Client: How does a nanobody grip a surface where lysines and glutamates sit side by side among a few hydrophobic residues? That is the problem posed by this HEPN domain-containing protein from Eubacteriales.

The target sequence is MAKTRADRKNYKCAFQKHAHTYDNWKNGSDISRRLLLCYCVECGLKCKIMQDNNIYRTSQADTDLEKVLGTHDFRLLLKAVKHAKVYQFKEFKTEYNEVVTAENFHQVCRYCIEQKKGETDSLNEFEKILKAIAEWLKEEI

The starting nanobody is QVQLVESGGGLVQAEGSLRLSCLVSGDTEYAVYLGWYRQAPGKQREFVARINYAGRTKYADSVRGRFTISKDNSKKTLYLQMGSLQPEDTAVYYCRLKSYGSYWGQGTQVTVSS

Predicted starting complex, target first:
Amino acid sequence: MAKTRADRKNYKCAFQKHAHTYDNWKNGSDISRRLLLCYCVECGLKCKIMQDNNIYRTSQADTDLEKVLGTHDFRLLLKAVKHAKVYQFKEFKTEYNEVVTAENFHQVCRYCIEQKKGETDSLNEFEKILKAIAEWLKEEI
Amino acid sequence: QVQLVESGGGLVQAEGSLRLSCLVSGDTEYAVYLGWYRQAPGKQREFVARINYAGRTKYADSVRGRFTISKDNSKKTLYLQMGSLQPEDTAVYYCRLKSYGSYWGQGTQVTVSS
Repeated sequence: MAKTRADRKNYKCAFQKHAHTYDNWKNGSDISRRLLLCYCVECGLKCKIMQDNNIYRTSQADTDLEKVLGTHDFRLLLKAVKHAKVYQFKEFKTEYNEVVTAENFHQVCRYCIEQKKGETDSLNEFEKILKAIAEWLKEEI
Repeated sequence: QVQLVESGGGLVQAEGSLRLSCLVSGDTEYAVYLGWYRQAPGKQREFVARINYAGRTKYADSVRGRFTISKDNSKKTLYLQMGSLQPEDTAVYYCRLKSYGSYWGQGTQVTVSS
């Protein structure tokens, strides 16, 4: 799949714009709001990873860092930044009985996949964790 | 669920000192920072000071050098040491915990007389 290049300034700009839109959310679906927050946090973490490694362009990343900058997995991104809190993303199951983790939560939001009937409100818990990370990133980048 | 209870307010003369406390109870797992805000009569609530999870502090320009924010994690208590108090510092002071949203205390009155 073709990728558009994004540098540190692009991740910072995207984080700020997505955070602003999320914070001023008035209309729209919960799924769209959560998806926007997923991208907001991803961009902010990638910006901080580049900041922590003193790089400005993704072309400066070595092979291992390039893989991290290409992921949507929040645990991998959080492991790569300096001074992150430990966040516990509790697993839950989708309506199709598939396991959701920090690795694939963005897909649940992207495709409007519901949590399994009878589960605790795990979508909201994930959203709370991501929002706390976004608030932390506002202090860091 | 988080609860914040402020204490330590009162009447003090100008140039005096006062120490505010905020007892934090409940689940603070996702806390990003703790802070103090104040609201004077007829004014909007304004930022005073905050301290983040790592201990980094920020202050409003109007209180920089006079107020010190700190926390004691073992006592689950946030403090605001206020020095060189002036009548314009008169306000209700609120404790805030910021996480995915905000939790606020009930406030404690500080009155500085000339």

Consultant: It has to match charges locally and cover nonpolar surface without stranding polar groups. Every structure here is computed, and each effect on binding comes from calculation rather than experiment. Numbering is sequential along each chain, not by antibody convention. Each candidate is compared with its parent, the best design up to that point.

Client: Take Ala31Val with Ser102Asp. In CDR1, Ala31 hydrogen-bonds through its backbone to the target's Lys85, while Ser102 in CDR3 has no lasting contact.

Consultant: The modelled interaction gets stronger, and this becomes the parent. Val31 keeps the backbone bond and Asp102 stays off the target, so the contacts don't explain the gain.

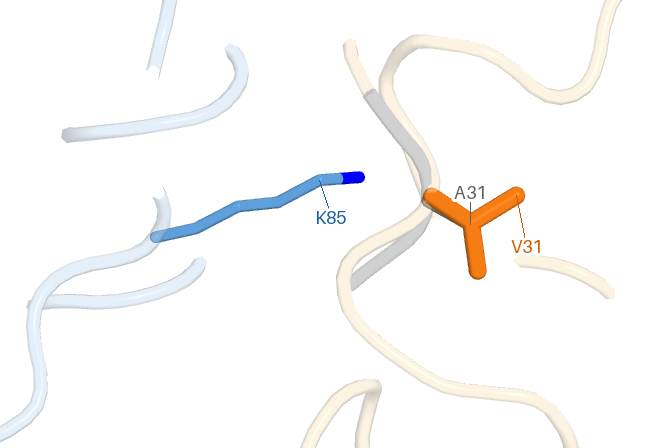
Ala31Val beside the target's Lys85, with the old side chain gray, the new one orange and target residues blue. Here and below, any dashes link polar atoms that lie close in one sampled model; the text follows the consensus of the predictions, so the two can differ.

Client: What about Tyr100Asp? That CDR3 tyrosine lies against the target's Lys128 and Lys131.

Consultant: It is expected to hurt, so Tyr100 stays. Aspartate touches both lysines and Ala132 but forms no salt bridge. In this setting, its charge probably fails to repay the loss of the ring.

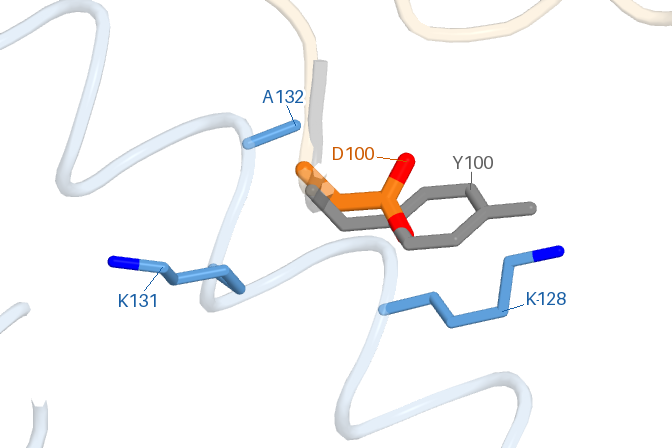
Tyr100Asp with the target's Lys128, Lys131 and Ala132.

Client: And Glu29Gly, Tyr30Phe and Tyr100Gln? Glu29 has a backbone bond to the target's Lys85, Tyr30 hydrogen-bonds to Glu125 and covers Ile129, and Tyr100 meets Lys128 and Lys131.

Consultant: The modelled interface deteriorates sharply, leaving no reliable placement for the nanobody. A floppier CDR1, a missing hydroxyl or a missing ring could each contribute.

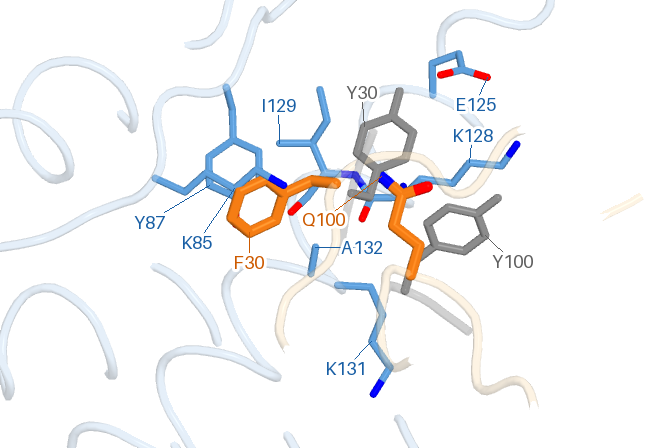
Tyr30Phe and Tyr100Gln overlaid on the parent's pose, near the target's Glu125, Lys128, Ile129 and Lys131.

Client: How does Tyr53Phe fare? This CDR2 tyrosine hydrogen-bonds to the target's Trp136 and the backbone of His83 and Lys85, and rests against Lys85 and Trp136.

Consultant: It is predicted to be beneficial and joins the parent. Phenylalanine gives up the hydrogen bonds but nestles against Ala84, Lys85 and Trp136. Those bonds may not have covered the cost of taking the hydroxyl out of water.

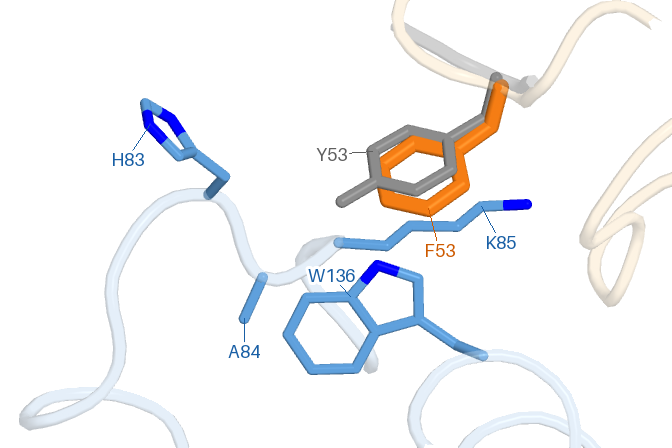
Tyr53Phe with the target's His83, Ala84, Lys85 and Trp136.

Client: Consider Glu29Arg, Val31Ala and Lys98Ala. The first two positions bond to the target's Lys85 through their backbones, and Lys98 in CDR3 leans on Glu135.

Consultant: The modelled interaction gets weaker, and the parent stands. Both backbone bonds survive, but Ala98 no longer reaches the target and the binder's Phe53 slips off Ala84. Lost packing is a plausible cause, though no single mutation can be blamed.

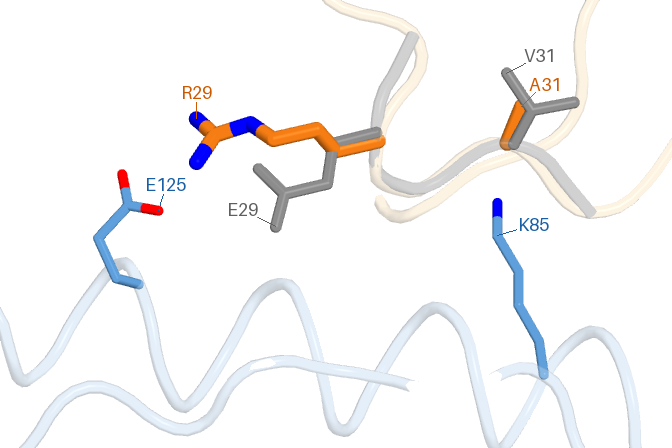
Glu29Arg and Val31Ala near the target's Lys85 and Glu125.

Client: What if Lys98Val alone alters that contact with Glu135?

Consultant: It is predicted to be roughly neutral, so Lys98 remains. Valine still touches Glu135, suggesting that the contact depends more on carbon surface than on positive charge.

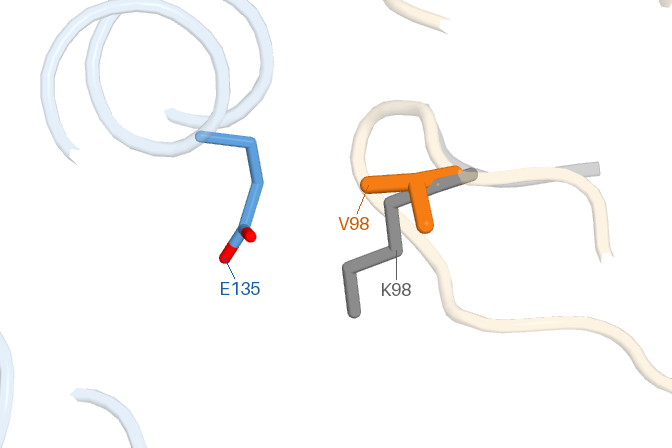
Lys98Val beside the target's Glu135.

Client: And Ser99Phe? This CDR3 serine only grazes the target's Ala132 and Glu135.

Consultant: It is expected to hurt badly, and no trustworthy complex emerges. The serine's faint contacts don't explain that. Perhaps a bulky residue here distorts the loop.

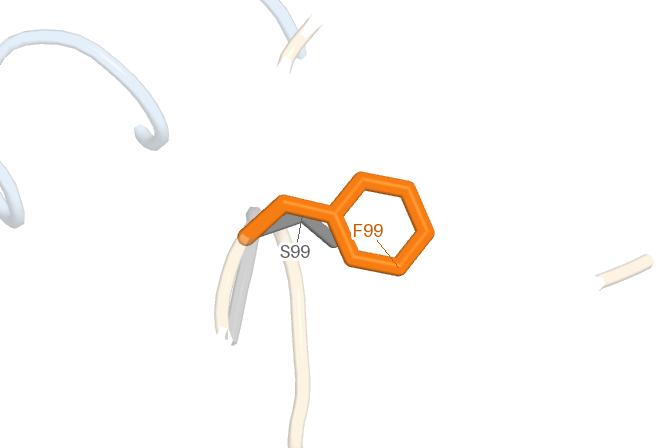
Close-up of Ser99Phe in the binder.

Client: Suppose we combine Phe53Tyr, Ala54Asp and Lys98Ala. Phe53 meets the target's Ala84, Lys85 and Trp136, Ala54 has no steady partner, and Lys98 touches Glu135.

Consultant: The modelled interface deteriorates, so none is kept. Tyr53 regains its bonds to the backbone of His83 and Lys85 but loses Ala84 and Trp136. Asp54 brushes His83, and Ala98 loses contact. This fits the earlier preference for phenylalanine, though position 98 may share the cost.

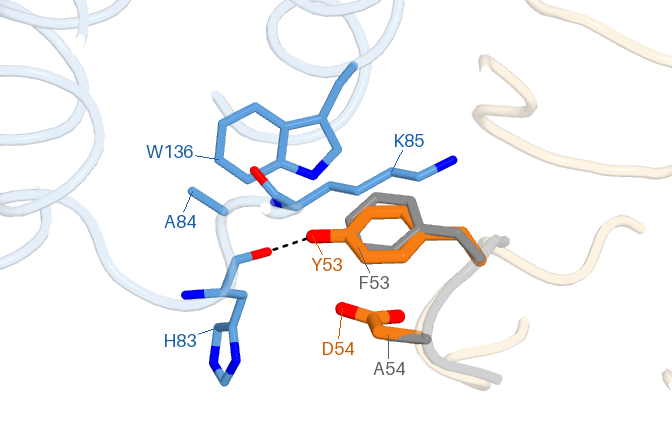
Phe53Tyr and Ala54Asp with the target's His83, Ala84, Lys85 and Trp136.

Client: What of Val32Ser with Arg50Asn? Val32 in CDR1 sits against the target's Ala132, Glu135 and Trp136, and Arg50 in CDR2 forms a salt bridge with Glu139.

Consultant: The pair is predicted to be strongly deleterious, with no dependable binding mode. It removes a hydrophobic contact and an ion pair at once, and either loss could matter.

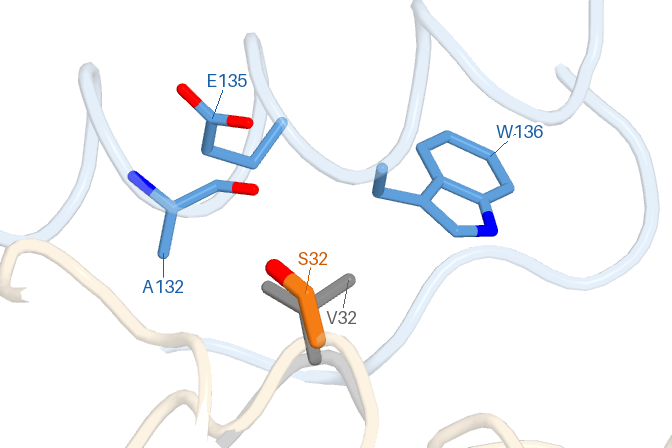
Val32Ser overlaid on the parent's pose, near the target's Ala132, Glu135 and Trp136.

Client: How about Phe53Tyr, Lys98Glu and Tyr100Asp? The old residues contact the target's patch around Trp136, its Glu135, and its Lys128 and Lys131, respectively.

Consultant: The modelled interaction gets much weaker, and the nanobody's position becomes uncertain. Glu98 might repel Glu135, but the other two changes were each unfavorable alone.

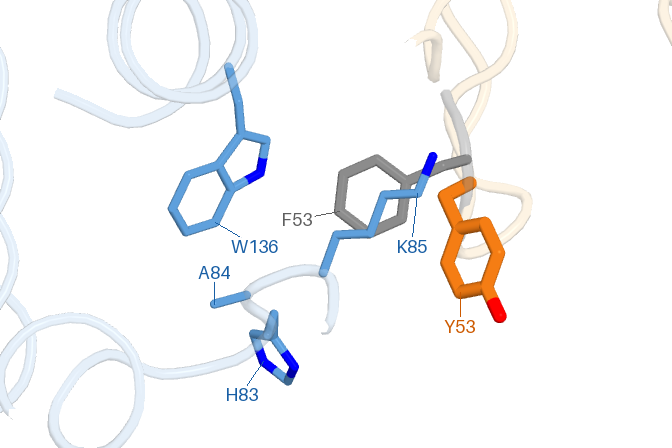
Phe53Tyr overlaid on the parent's pose, near the target's His83, Ala84, Lys85 and Trp136.

Client: And Phe53Tyr with Arg56Ser and Lys98Ala? Phe53 and Lys98 have those same contacts, and Arg56 in CDR2 pairs with the target's Glu140.

Consultant: These are expected to hurt, so the parent is unchanged. Tyr53 again trades packing for bonds to the target backbone, Ser56 and Ala98 find no partner, and the binder's Val32 leaves Glu135. A new salt bridge from its Asp27 to the target's Lys128 apparently cannot compensate.

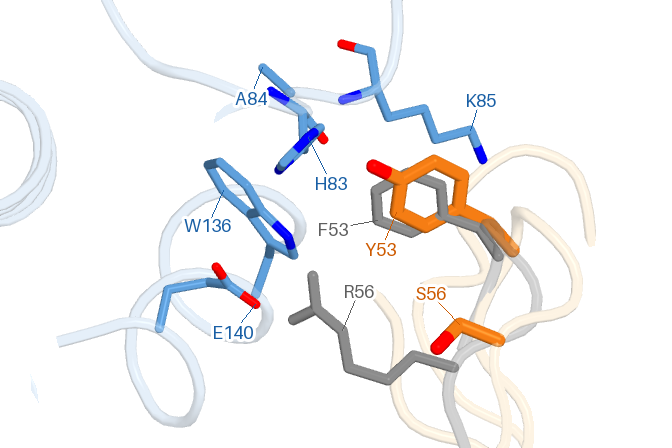
Phe53Tyr and Arg56Ser with the target's His83, Lys85, Trp136 and Glu140.

Client: Take Tyr30Lys, Lys98Ser and Ser99Thr. Tyr30 bonds to the target's Glu125 and lies across Lys128 and Ile129. Lys98 touches Glu135, and Ser99 skims Ala132 and Glu135.

Consultant: The modelled interface deteriorates severely, with no credible docking. Lysine could in principle pair with Glu125, but would cover Ile129 poorly and might repel Lys128. The CDR3 mutations may also contribute.

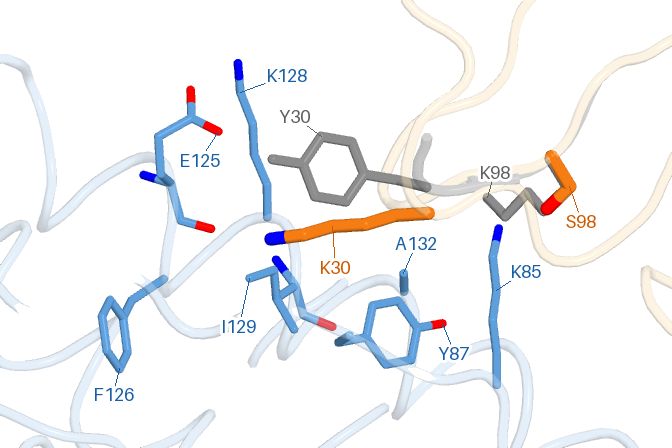
Tyr30Lys and Lys98Ser overlaid on the parent's pose, with the target's Glu125, Lys128, Ile129 and Ala132.

Client: What happens with Glu29Arg, Asn52Ser and Ala54Asp? Glu29 has its backbone bond to the target's Lys85, and neither CDR2 residue makes steady contact.

Consultant: The modelled interface improves, and all three enter the parent. Arg29 keeps the backbone bond and adds a salt bridge to Glu125. Ser52 stays clear, and Asp54 grazes His83. The binder's Tyr30 also gains the target's Tyr87, and Arg56 gains His83. The salt bridge is a tempting explanation, but it is not isolated, and Arg29 did not form it in the earlier combination.

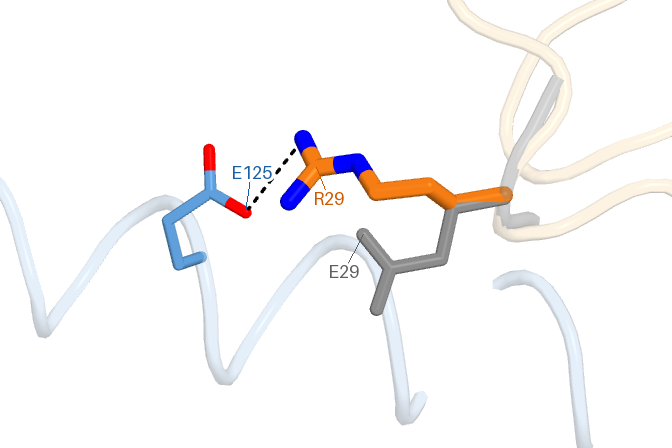
Glu29Arg beside the target's Glu125.

Client: And Val31Leu with Arg56Ser? Val31 has the backbone bond to the target's Lys85, while Arg56 now touches His83 as well as pairing with Glu140.

Consultant: Together they are expected to hurt greatly, and the model cannot settle on a complex. Serine is too short to replace arginine's contacts, and leucine may crowd CDR1.

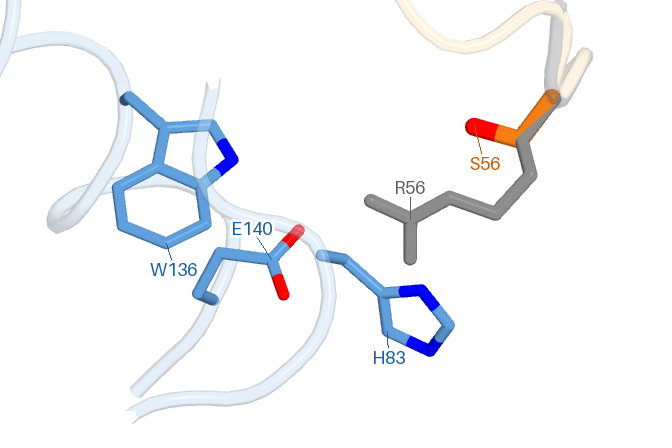
Arg56Ser overlaid on the parent's pose, near the target's His83, Trp136 and Glu140.

Client: Consider Val31Leu, Lys98Tyr and Tyr100Asp. Val31 bonds to the target's Lys85, Lys98 now has a salt bridge to Glu135, and Tyr100 lies against Lys128 and Lys131.

Consultant: This set is predicted to be highly deleterious, again without a reliable arrangement. Leu31 is common to this candidate and the previous one, which makes it suspect, but CDR3 also changes substantially.

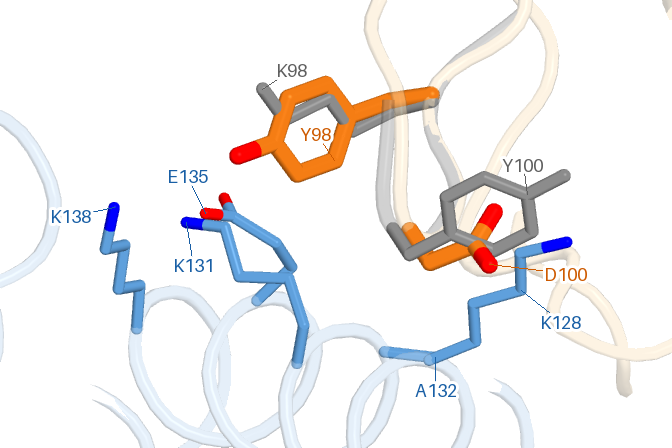
Tyr100Asp and Lys98Tyr overlaid on the parent's pose, near the target's Lys128, Lys131 and Glu135.

Client: What about Lys98Tyr and Tyr100Asp with Asp102Ser? Positions 98 and 100 start from the same contacts, and Asp102 has none that persist.

Consultant: The modelled interaction gets stronger, making this the parent. Tyr98 lies against the target's Glu139, and Asp100 touches Lys128 and makes a backbone hydrogen bond with Lys131. Ser102 stays away. The binder's Tyr33 now meets Trp136 and bonds to Glu140, although Val32 loses Ala132, Phe53 loses Trp136, and Arg29 nears the like-charged Lys128.

The interface seems to shift as a whole, which may explain why Asp100 is accommodated here but was unfavorable alone. The contrast with the previous candidate adds suspicion to Leu31, though position 102 differs too.

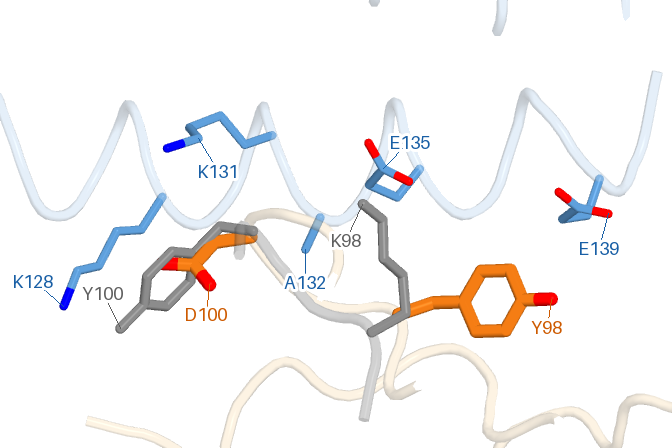
Tyr100Asp and Lys98Tyr with the target's Lys128, Lys131, Glu135 and Glu139.

Client: And Arg29Gln, Tyr30Gln and Arg50Lys? Arg29 bonds to the target's Lys85 and pairs with Glu125, close to Lys128. Tyr30 bonds to Glu125 and covers Tyr87, Lys128 and Ile129. Arg50 grips both side chain and backbone of Glu139.

Consultant: The modelled interface deteriorates drastically, with no convincing placement, so the parent stays. The glutamines remove a charge and a ring, and lysine keeps its charge but lacks arginine's broad hydrogen-bonding group. Any of these could be responsible.

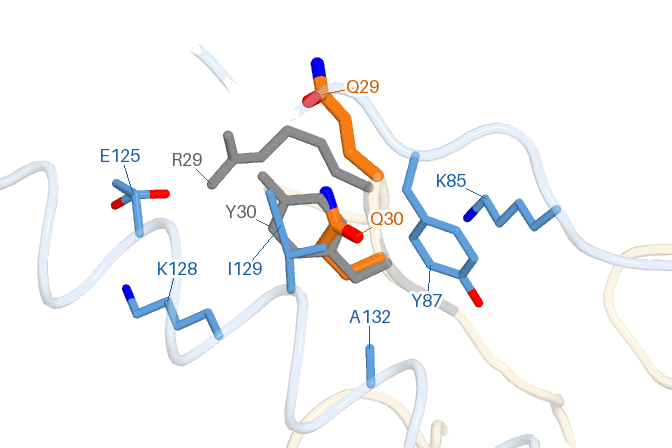
Tyr30Gln and Arg29Gln overlaid on the parent's pose, near the target's Lys85, Tyr87, Glu125 and Ile129.

Client: Which design comes out best overall?

Consultant: The one carrying Glu29Arg, Ala31Val, Asn52Ser, Tyr53Phe, Ala54Asp, Lys98Tyr and Tyr100Asp, with position 102 back to serine. Its interface is modelled with confidence, and its predicted binding is far better than the starting design's.

Its sequence is QVQLVESGGGLVQAEGSLRLSCLVSGDTRYVVYLGWYRQAPGKQREFVARISFDGRTKYADSVRGRFTISKDNSKKTLYLQMGSLQPEDTAVYYCRLYSDGSYWGQGTQVTVSS

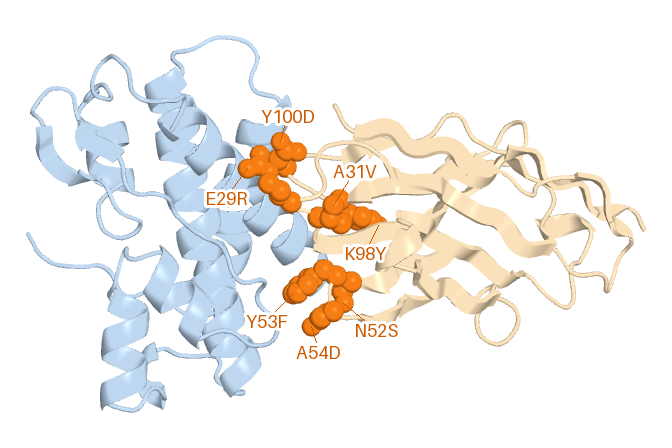
The final complex, with the target pale blue, the binder pale orange and side chains that differ from the start as orange spheres.

Client: So what does this target want from a binder?

Consultant: The predictions favor pairing its glutamates with arginines: binder position 29 with Glu125, 50 with Glu139 and 56 with Glu140. They favor backbone bonds from 29 and 31 to Lys85, and Asp54 hydrogen-bonding to His83. Nonpolar surface is covered by Tyr30 over the target's Tyr87 and Ile129, Val32 and Tyr33 at Trp136, and Phe53 at Ala84 and Lys85. In CDR3, Tyr98 at Glu139 and Asp100 at Lys128 and Lys131 are favored in combination, with Val31 and Ser102 present.

The clearest things to avoid are phenylalanine at 99, tyrosine in place of Phe53, and aspartate at 100 on its own. The predictions also disfavor leucine at 31, alanine at 98, and replacing Tyr30, Val32, Arg50 or Arg56, though that evidence comes only from combined mutations.